Side-chain swaps in a minibinder against shikimate kinase

The target is shikimate kinase from Actinomycetes.

Target sequence: MSSSSRSVPAAERSAAAGGDGSERIFLVGLMGSGKSTVGRALAARLGRPYLDNDALLQQRTGLDAPALADLGRAALHDQESRQLHALLDTPAPYVAGVAASIADNPDDLGRIVDAGRVVYLRATPRTLARRVGRGQGRPWLDGDLLSTLNEMFAARDDVYRRVGHVVDTDGREPHEIAAELARLVGAG

Starting binder sequence: MKTKEEILKDALAVLFQEWKDKGLTSNEIADEVRAFSKKNGMLYAKVLKFRFAWEKENGVKFP

The predicted pose of the binder on its target:
Amino acid sequence: MSSSSRSVPAAERSAAAGGDGSERIFLVGLMGSGKSTVGRALAARLGRPYLDNDALLQQRTGLDAPALADLGRAALHDQESRQLHALLDTPAPYVAGVAASIADNPDDLGRIVDAGRVVYLRATPRTLARRVGRGQGRPWLDGDLLSTLNEMFAARDDVYRRVGHVVDTDGREPHEIAAELARLVGAG
Amino acid sequence: MKTKEEILKDALAVLFQEWKDKGLTSNEIADEVRAFSKKNGMLYAKVLKFRFAWEKENGVKFP
Repeated sequence: MSSSSRSVPAAERSAAAGGDGSERIFLVGLMGSGKSTVGRALAARLGRPYLDNDALLQQRTGLDAPALADLGRAALHDQESRQLHALLDTPAPYVAGVAASIADNPDDLGRIVDAGRVVYLRATPRTLARRVGRGQGRPWLDGDLLSTLNEMFAARDDVYRRVGHVVDTDGREPHEIAAELARLVGAG
Repeated sequence: MKTKEEILKDALAVLFQEWKDKGLTSNEIADEVRAFSKKNGMLYAKVLKFRFAWEKENGVKFP
């Protein structure tokens, strides 16, 4: 076997990476929005991998979610940004969930917007609180969680709406949403 | 003399107002902005920056 590989010239790889944006699909949204569940279903329908960027962050750092949270807000956001850059270096195609904090990082937001198709999985804070509580089996389905999600929604909803295709997810099943998104990117 | 970017920004301001007057949704705007970016060779992130600035300056929130 010849040692020289049939590599695509850099200019052609750059052009292919900058195609119609359907090769990379980034899911953004608050906690409880269903990024992982919808993301896996969409990836399966499209025949491409799903990249769980939070899990990849934990693998890269060796830190679990509590340990990452213990770093403090600024350090956590720095680690999330570093992991986003690693995600962008990953060859397409894929579907990936992106940390909610990206709304606070305009440079990184611009990077994913230019690198692929951004989809905002949107839900009301009440729906988000309900989903988070069910997933945690926790008694703090009370007003504190809802209040926190109201604040996060108020801070981030407009940013996500402007950079991504919005899918309102209240009362919808993940597979229904994934089917809609698969048609959107396939029709494109 | 206006730069290419200034010309495109001026064109986008006219388009955003027309799209507002026509009642386009945020998703319809996102599609139009993507098309504008492709046709004019302007980074999508930059076109979105102009949308963001225009919406703020004009007190507009597309439905």

Nothing here rests on a binding experiment: every structure and every outcome is a computed prediction.

1. Problem: Binder A30, in helix 2, has no steady contact, while loop residue K61 forms a salt bridge with target D158 and lies against target R161. What do A30M and K61R do together? Solution: Predicted binding is improved, and this mutant becomes the parent sequence. M30 rests on target R162, V163 and G164, and R61 pairs with both target D157 and D158. Added packing and charge pairing may each help, but neither swap is tested alone.

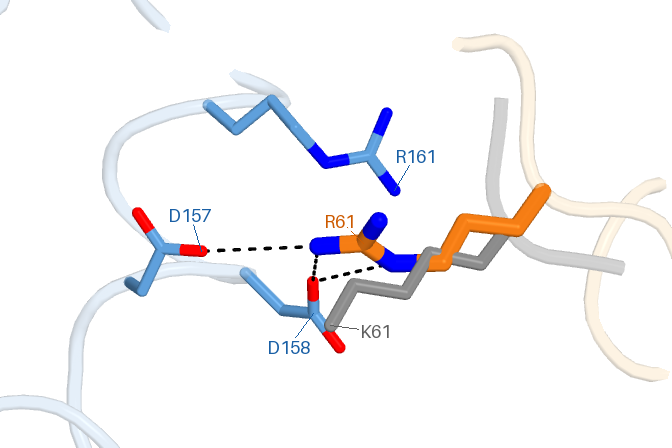
K61R beside target D157, D158 and R161, with the old side chain gray, the new one orange and target residues blue. Dashes in these pictures mark polar contacts in a single prediction; the text follows the consensus of the predictions, so the two can differ.

2. Problem: In binder helix 2, N27 touches target H165 and V166 and hydrogen-bonds to the V166 backbone, while M30 covers target R162 to G164. How does a mutant with N27L and M30W fare? Solution: Predicted affinity is much lower, and no reliable bound arrangement emerges. Leucine cannot make asparagine's side-chain hydrogen bond, and tryptophan may be too bulky; either could be responsible.

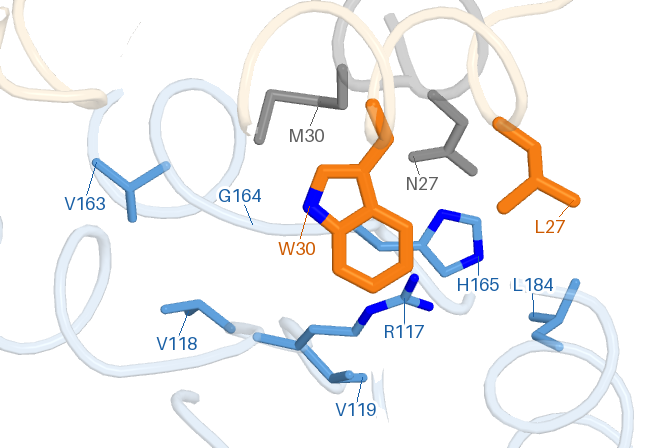
M30W and N27L near target R117, V163, G164 and H165.

3. Problem: Binder E55, in helix 3, forms a salt bridge with target R162. What follows from E55R? Solution: The swap is predicted to be strongly deleterious, leaving the binder's placement uncertain. The likely reason is that an attraction between opposite charges becomes a repulsion between two arginines.

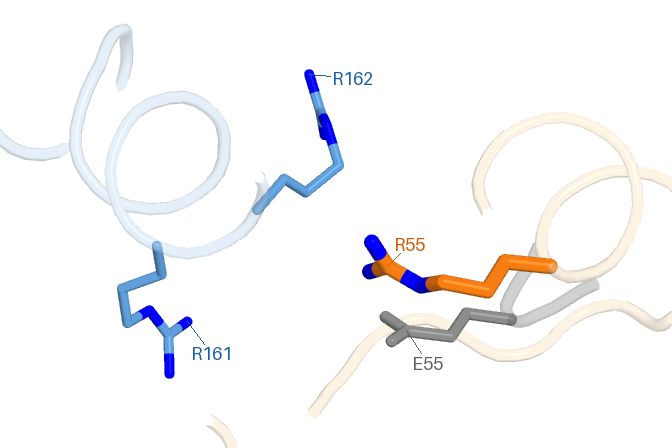
E55R with target R161 and R162.

4. Problem: Binder S26, in helix 2, hydrogen-bonds to the backbone of target R161. What is the effect of S26Y? Solution: Predicted binding is sharply reduced, and the complex cannot be modelled with confidence. Tyrosine also has a hydroxyl, but carries it beyond a large ring that probably cannot fit where serine sits.

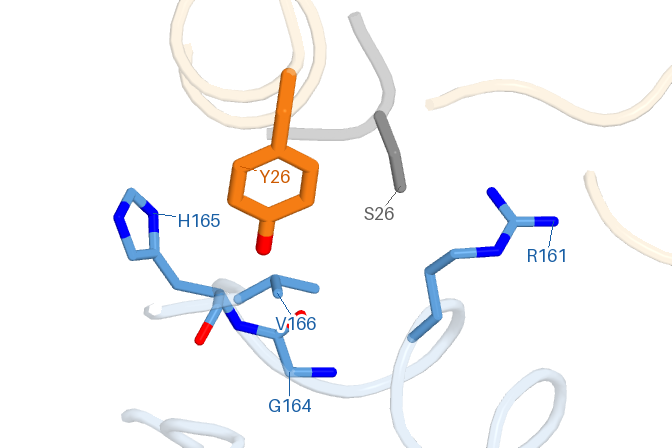
S26Y, laid onto the parent's pose, with target R161, G164, H165 and V166.

5. Problem: Binder R61 pairs with target D157 and D158 and leans on target R161. What happens with R61G? Solution: Predicted affinity is lower, with no dependable picture of the new contacts. Glycine has no side chain to offer the aspartates and may also loosen the binder's loop.

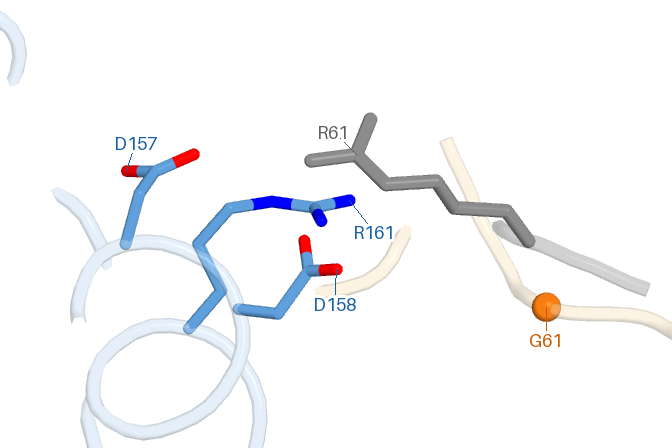
R61G with target D157, D158 and R161.

6. Problem: Binder Y44, in helix 3, lies against target V113, and its backbone hydrogen-bonds to target D114. What does Y44K do? Solution: Predicted binding is greatly improved, giving a new parent sequence. K44 keeps those contacts, touches D114 and adds hydrogen bonds to the backbones of target V113 and G116. Its flexible, positive side chain plausibly suits the exposed carbonyls where a target helix ends. Elsewhere, binder R51 gains a bond to the target R162 backbone, binder S26 switches to the side chain of target R161, and binder M30 retains only target V163.

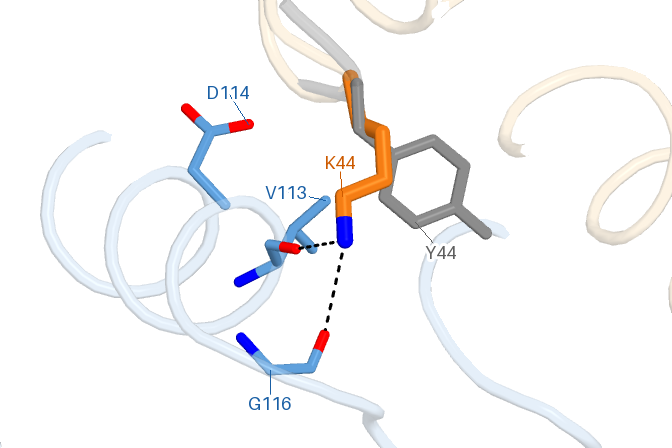
Y44K with target V113, D114 and G116.

7. Problem: Binder N27 sits against the target strand at H165 and V166, bonding to the V166 backbone. How does N27H compare? Solution: Predicted affinity is far lower. H27 still touches target H165 but loses V166 altogether. Although histidine is polar, its ring apparently cannot reproduce the geometry of the amide.

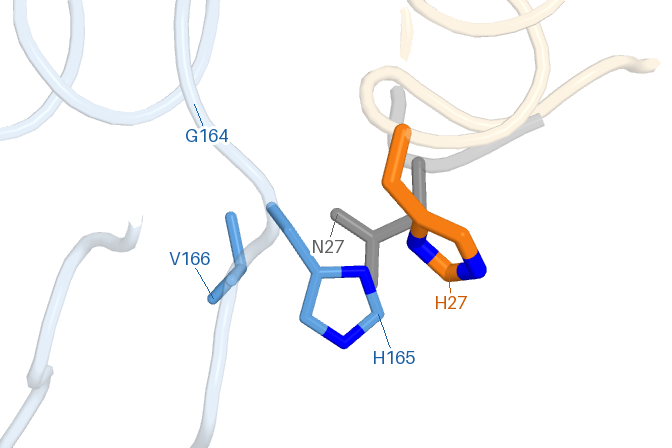
N27H with target G164, H165 and V166.

8. Problem: Binder A45, in helix 3, touches target G110 and bonds through its backbone to target D114. What comes of A45S? Solution: The swap is predicted to be beneficial and joins the parent sequence. S45 preserves both contacts and adds a side-chain hydrogen bond to target D114. The hydroxyl seems to give the aspartate another partner for very little extra bulk.

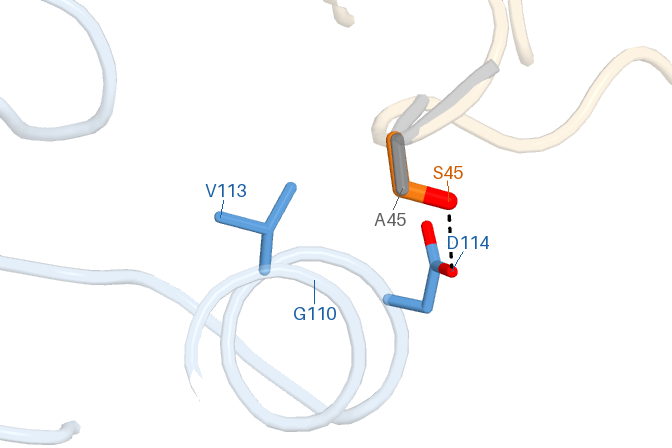
A45S with target G110, V113 and D114.

9. Problem: Binder L48, in helix 3, nestles against target V113 and V163. What does L48V change? Solution: Predicted binding is essentially unchanged, so the parent keeps leucine. The shorter valine only grazes target V113, R162 and V163. Among other shifts, binder F52 gains contact with target V159, which might offset the looser fit.

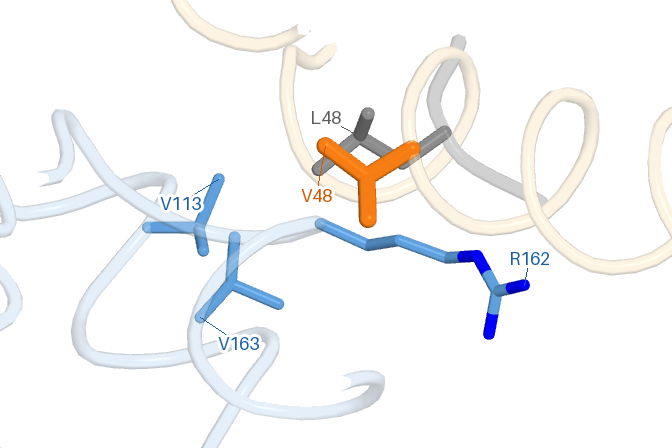
L48V with target V113, R162 and V163.

10. Problem: Binder L43, in a loop, rests on target D114. How does L43R fare? Solution: The swap is predicted to be neutral and is not kept. R43 touches target D114 as leucine does, without forming a salt bridge. Placing an opposite charge nearby does not ensure that the charged groups meet.

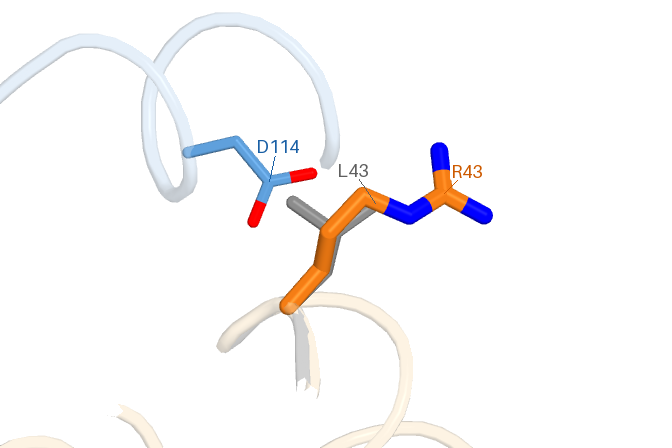
L43R with target D114.

11. Problem: With S45 now in the parent sequence, binder N27 still contacts target H165 and bonds to the target V166 backbone. What does N27H do in this setting? Solution: Predicted binding is again greatly reduced. H27 now hydrogen-bonds to target H165 as well as touching it, and the backbone of binder P63 bonds to target R161. Neither appears to compensate for losing V166.

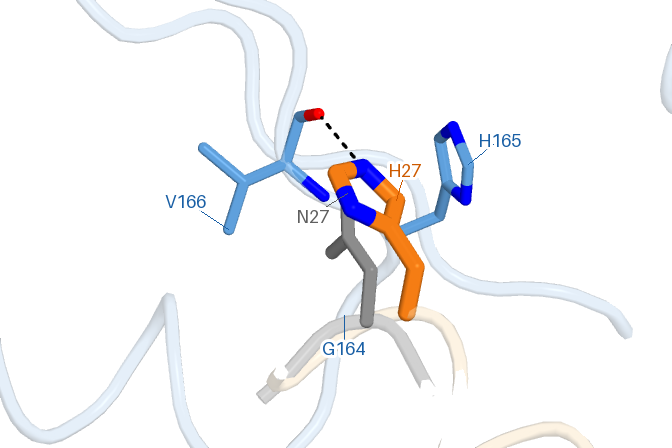
N27H beside target G164, H165 and V166.

12. Problem: Binder R34, in helix 2, lies against target R117, bringing two positive charges close. What is the result of R34F? Solution: Predicted affinity is lower. F34 finds no lasting contact, and the bond from binder S26 moves back to the backbone of target R161. The packing between the arginines may be worth more than their repulsion costs.

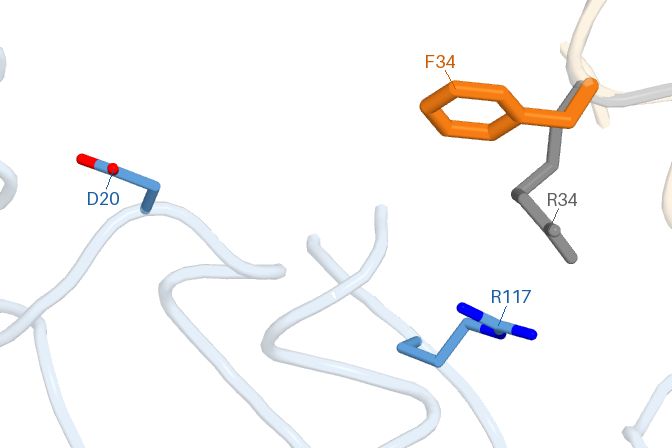
R34F with target D20 and R117.

13. Problem: Binder L48 makes nonpolar contact with target V113 and V163. What happens with L48D? Solution: Predicted binding is about unchanged, and leucine stays. D48 only brushes the two valines, binder M30 regains target R162 and G164, and binder S26 and F62 lose their bonds to target R161. These contacts do not readily explain the tolerance, but together with L48V the result suggests that leucine's packing is not essential.

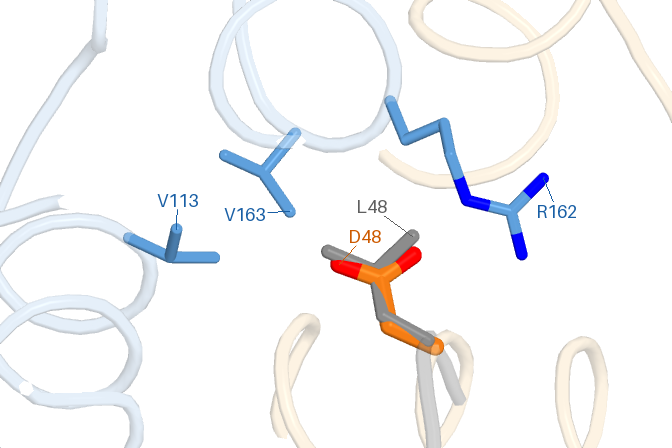
L48D with target V113, R162 and V163.

14. Problem: Binder D31, in helix 2, makes only glancing contact with target R117. What does D31T do? Solution: It is predicted to be neutral and is not carried forward. T31 has no stable partner on the target, so there is probably little to lose at this peripheral position.

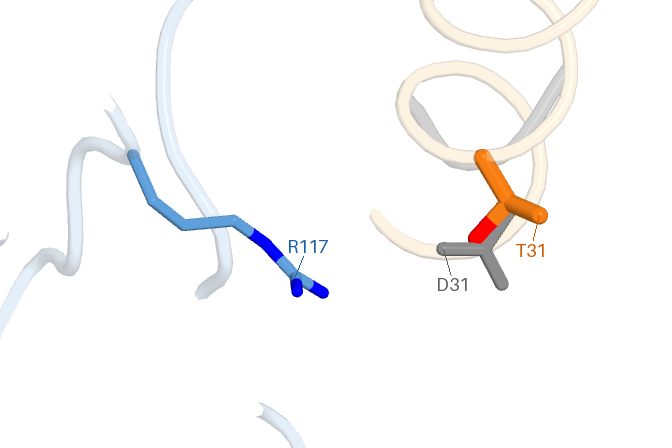
D31T with target R117.

15. Problem: Binder K44 bonds to the backbones of target V113 and G116, and binder E55 pairs with target R162. How does a mutant with K44Y and E55K compare? Solution: Predicted affinity is much lower. Y44 keeps contact with target V113 and D114 but lacks lysine's side-chain bonds, while K55 has no steady partner. Binder S26 and R51 also lose hydrogen bonds. Mutants 3 and 6 suggest that both swaps contribute, though their shares cannot be separated.

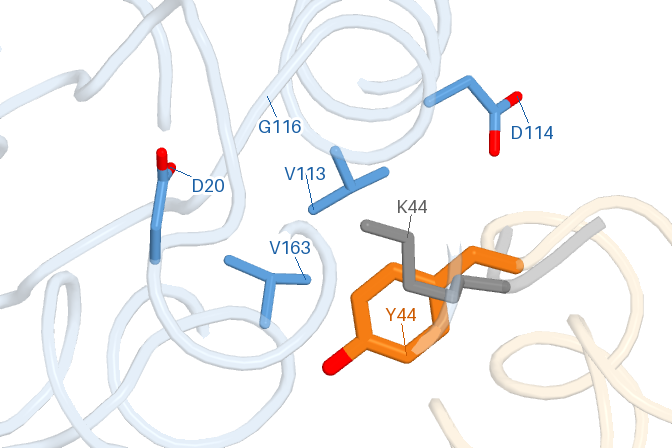
K44Y with target V113, D114 and G116 among the surrounding residues.

16. Problem: Binder N27 bonds to the backbone of target V166, and binder R51, in helix 3, to that of target R162, close to its positive charge. What follows from N27G with R51M? Solution: The pair is predicted to be strongly deleterious. G27 scarcely reaches target H165, M51 only skims target R162, and binder S26 and F62 lose their bonds to target R161. Losing asparagine could be enough to explain this, so the effect of R51M remains unknown.

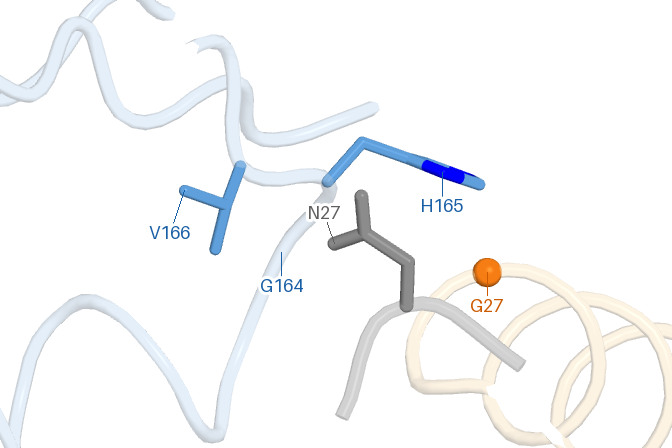
N27G with target G164, H165 and V166.

17. Problem: The amide of binder N27 lies by target H165 and bonds to the target V166 backbone. What does the similarly shaped aspartate of N27D do? Solution: Predicted binding is greatly reduced. D27 touches and hydrogen-bonds to target H165 but loses V166, and binder S26 and F62 lose their bonds to target R161. Charged aspartate cannot donate a hydrogen bond. Taken with N27H, this suggests that the strand needs a donor in just the position asparagine provides.

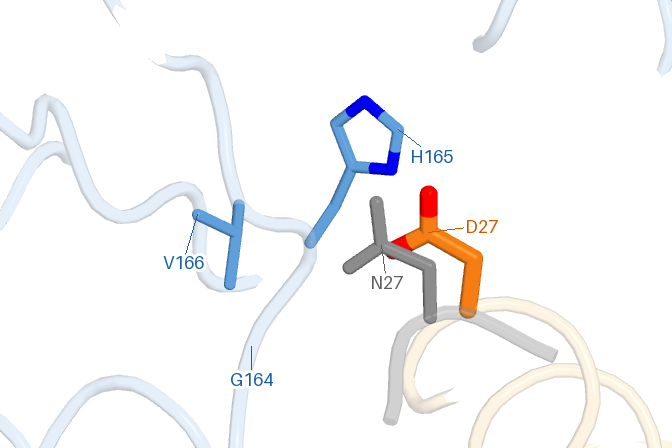
N27D with target G164, H165 and V166.

The best design overall is mutant 8, which carries A30M, Y44K, A45S and K61R. Its predicted affinity is far higher than that of the start, and its interface is modelled with confidence.

Final binder sequence: MKTKEEILKDALAVLFQEWKDKGLTSNEIMDEVRAFSKKNGMLKSKVLKFRFAWEKENGVRFP

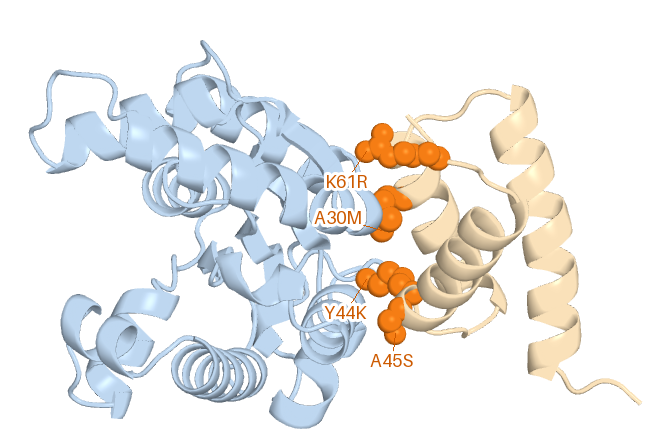
The whole final complex, with the target pale blue, the binder pale orange and side chains that differ from the start as orange spheres.

Against this target, the predictions favor well-placed hydrogen bonds to exposed backbone: asparagine at binder position 27 for target V166, and lysine at 44 for target V113 and G116. They favor small hydroxyl side chains at binder 26 and 45, serving target R161 and D114, and complementary charges, with glutamate at 55 for target R162 and arginine at 61 for target D158. Methionine at binder 30 adds packing on target V163, though its predicted benefit is seen only together with R61, and arginine is preferred to phenylalanine at binder 34.

Binder positions 31, 43 and 48 tolerate the swaps tried without a predicted gain. The predictions argue against replacing binder N27, even with a polar relative, and against a bulky ring at 26, a positive charge at 55 or glycine at 61.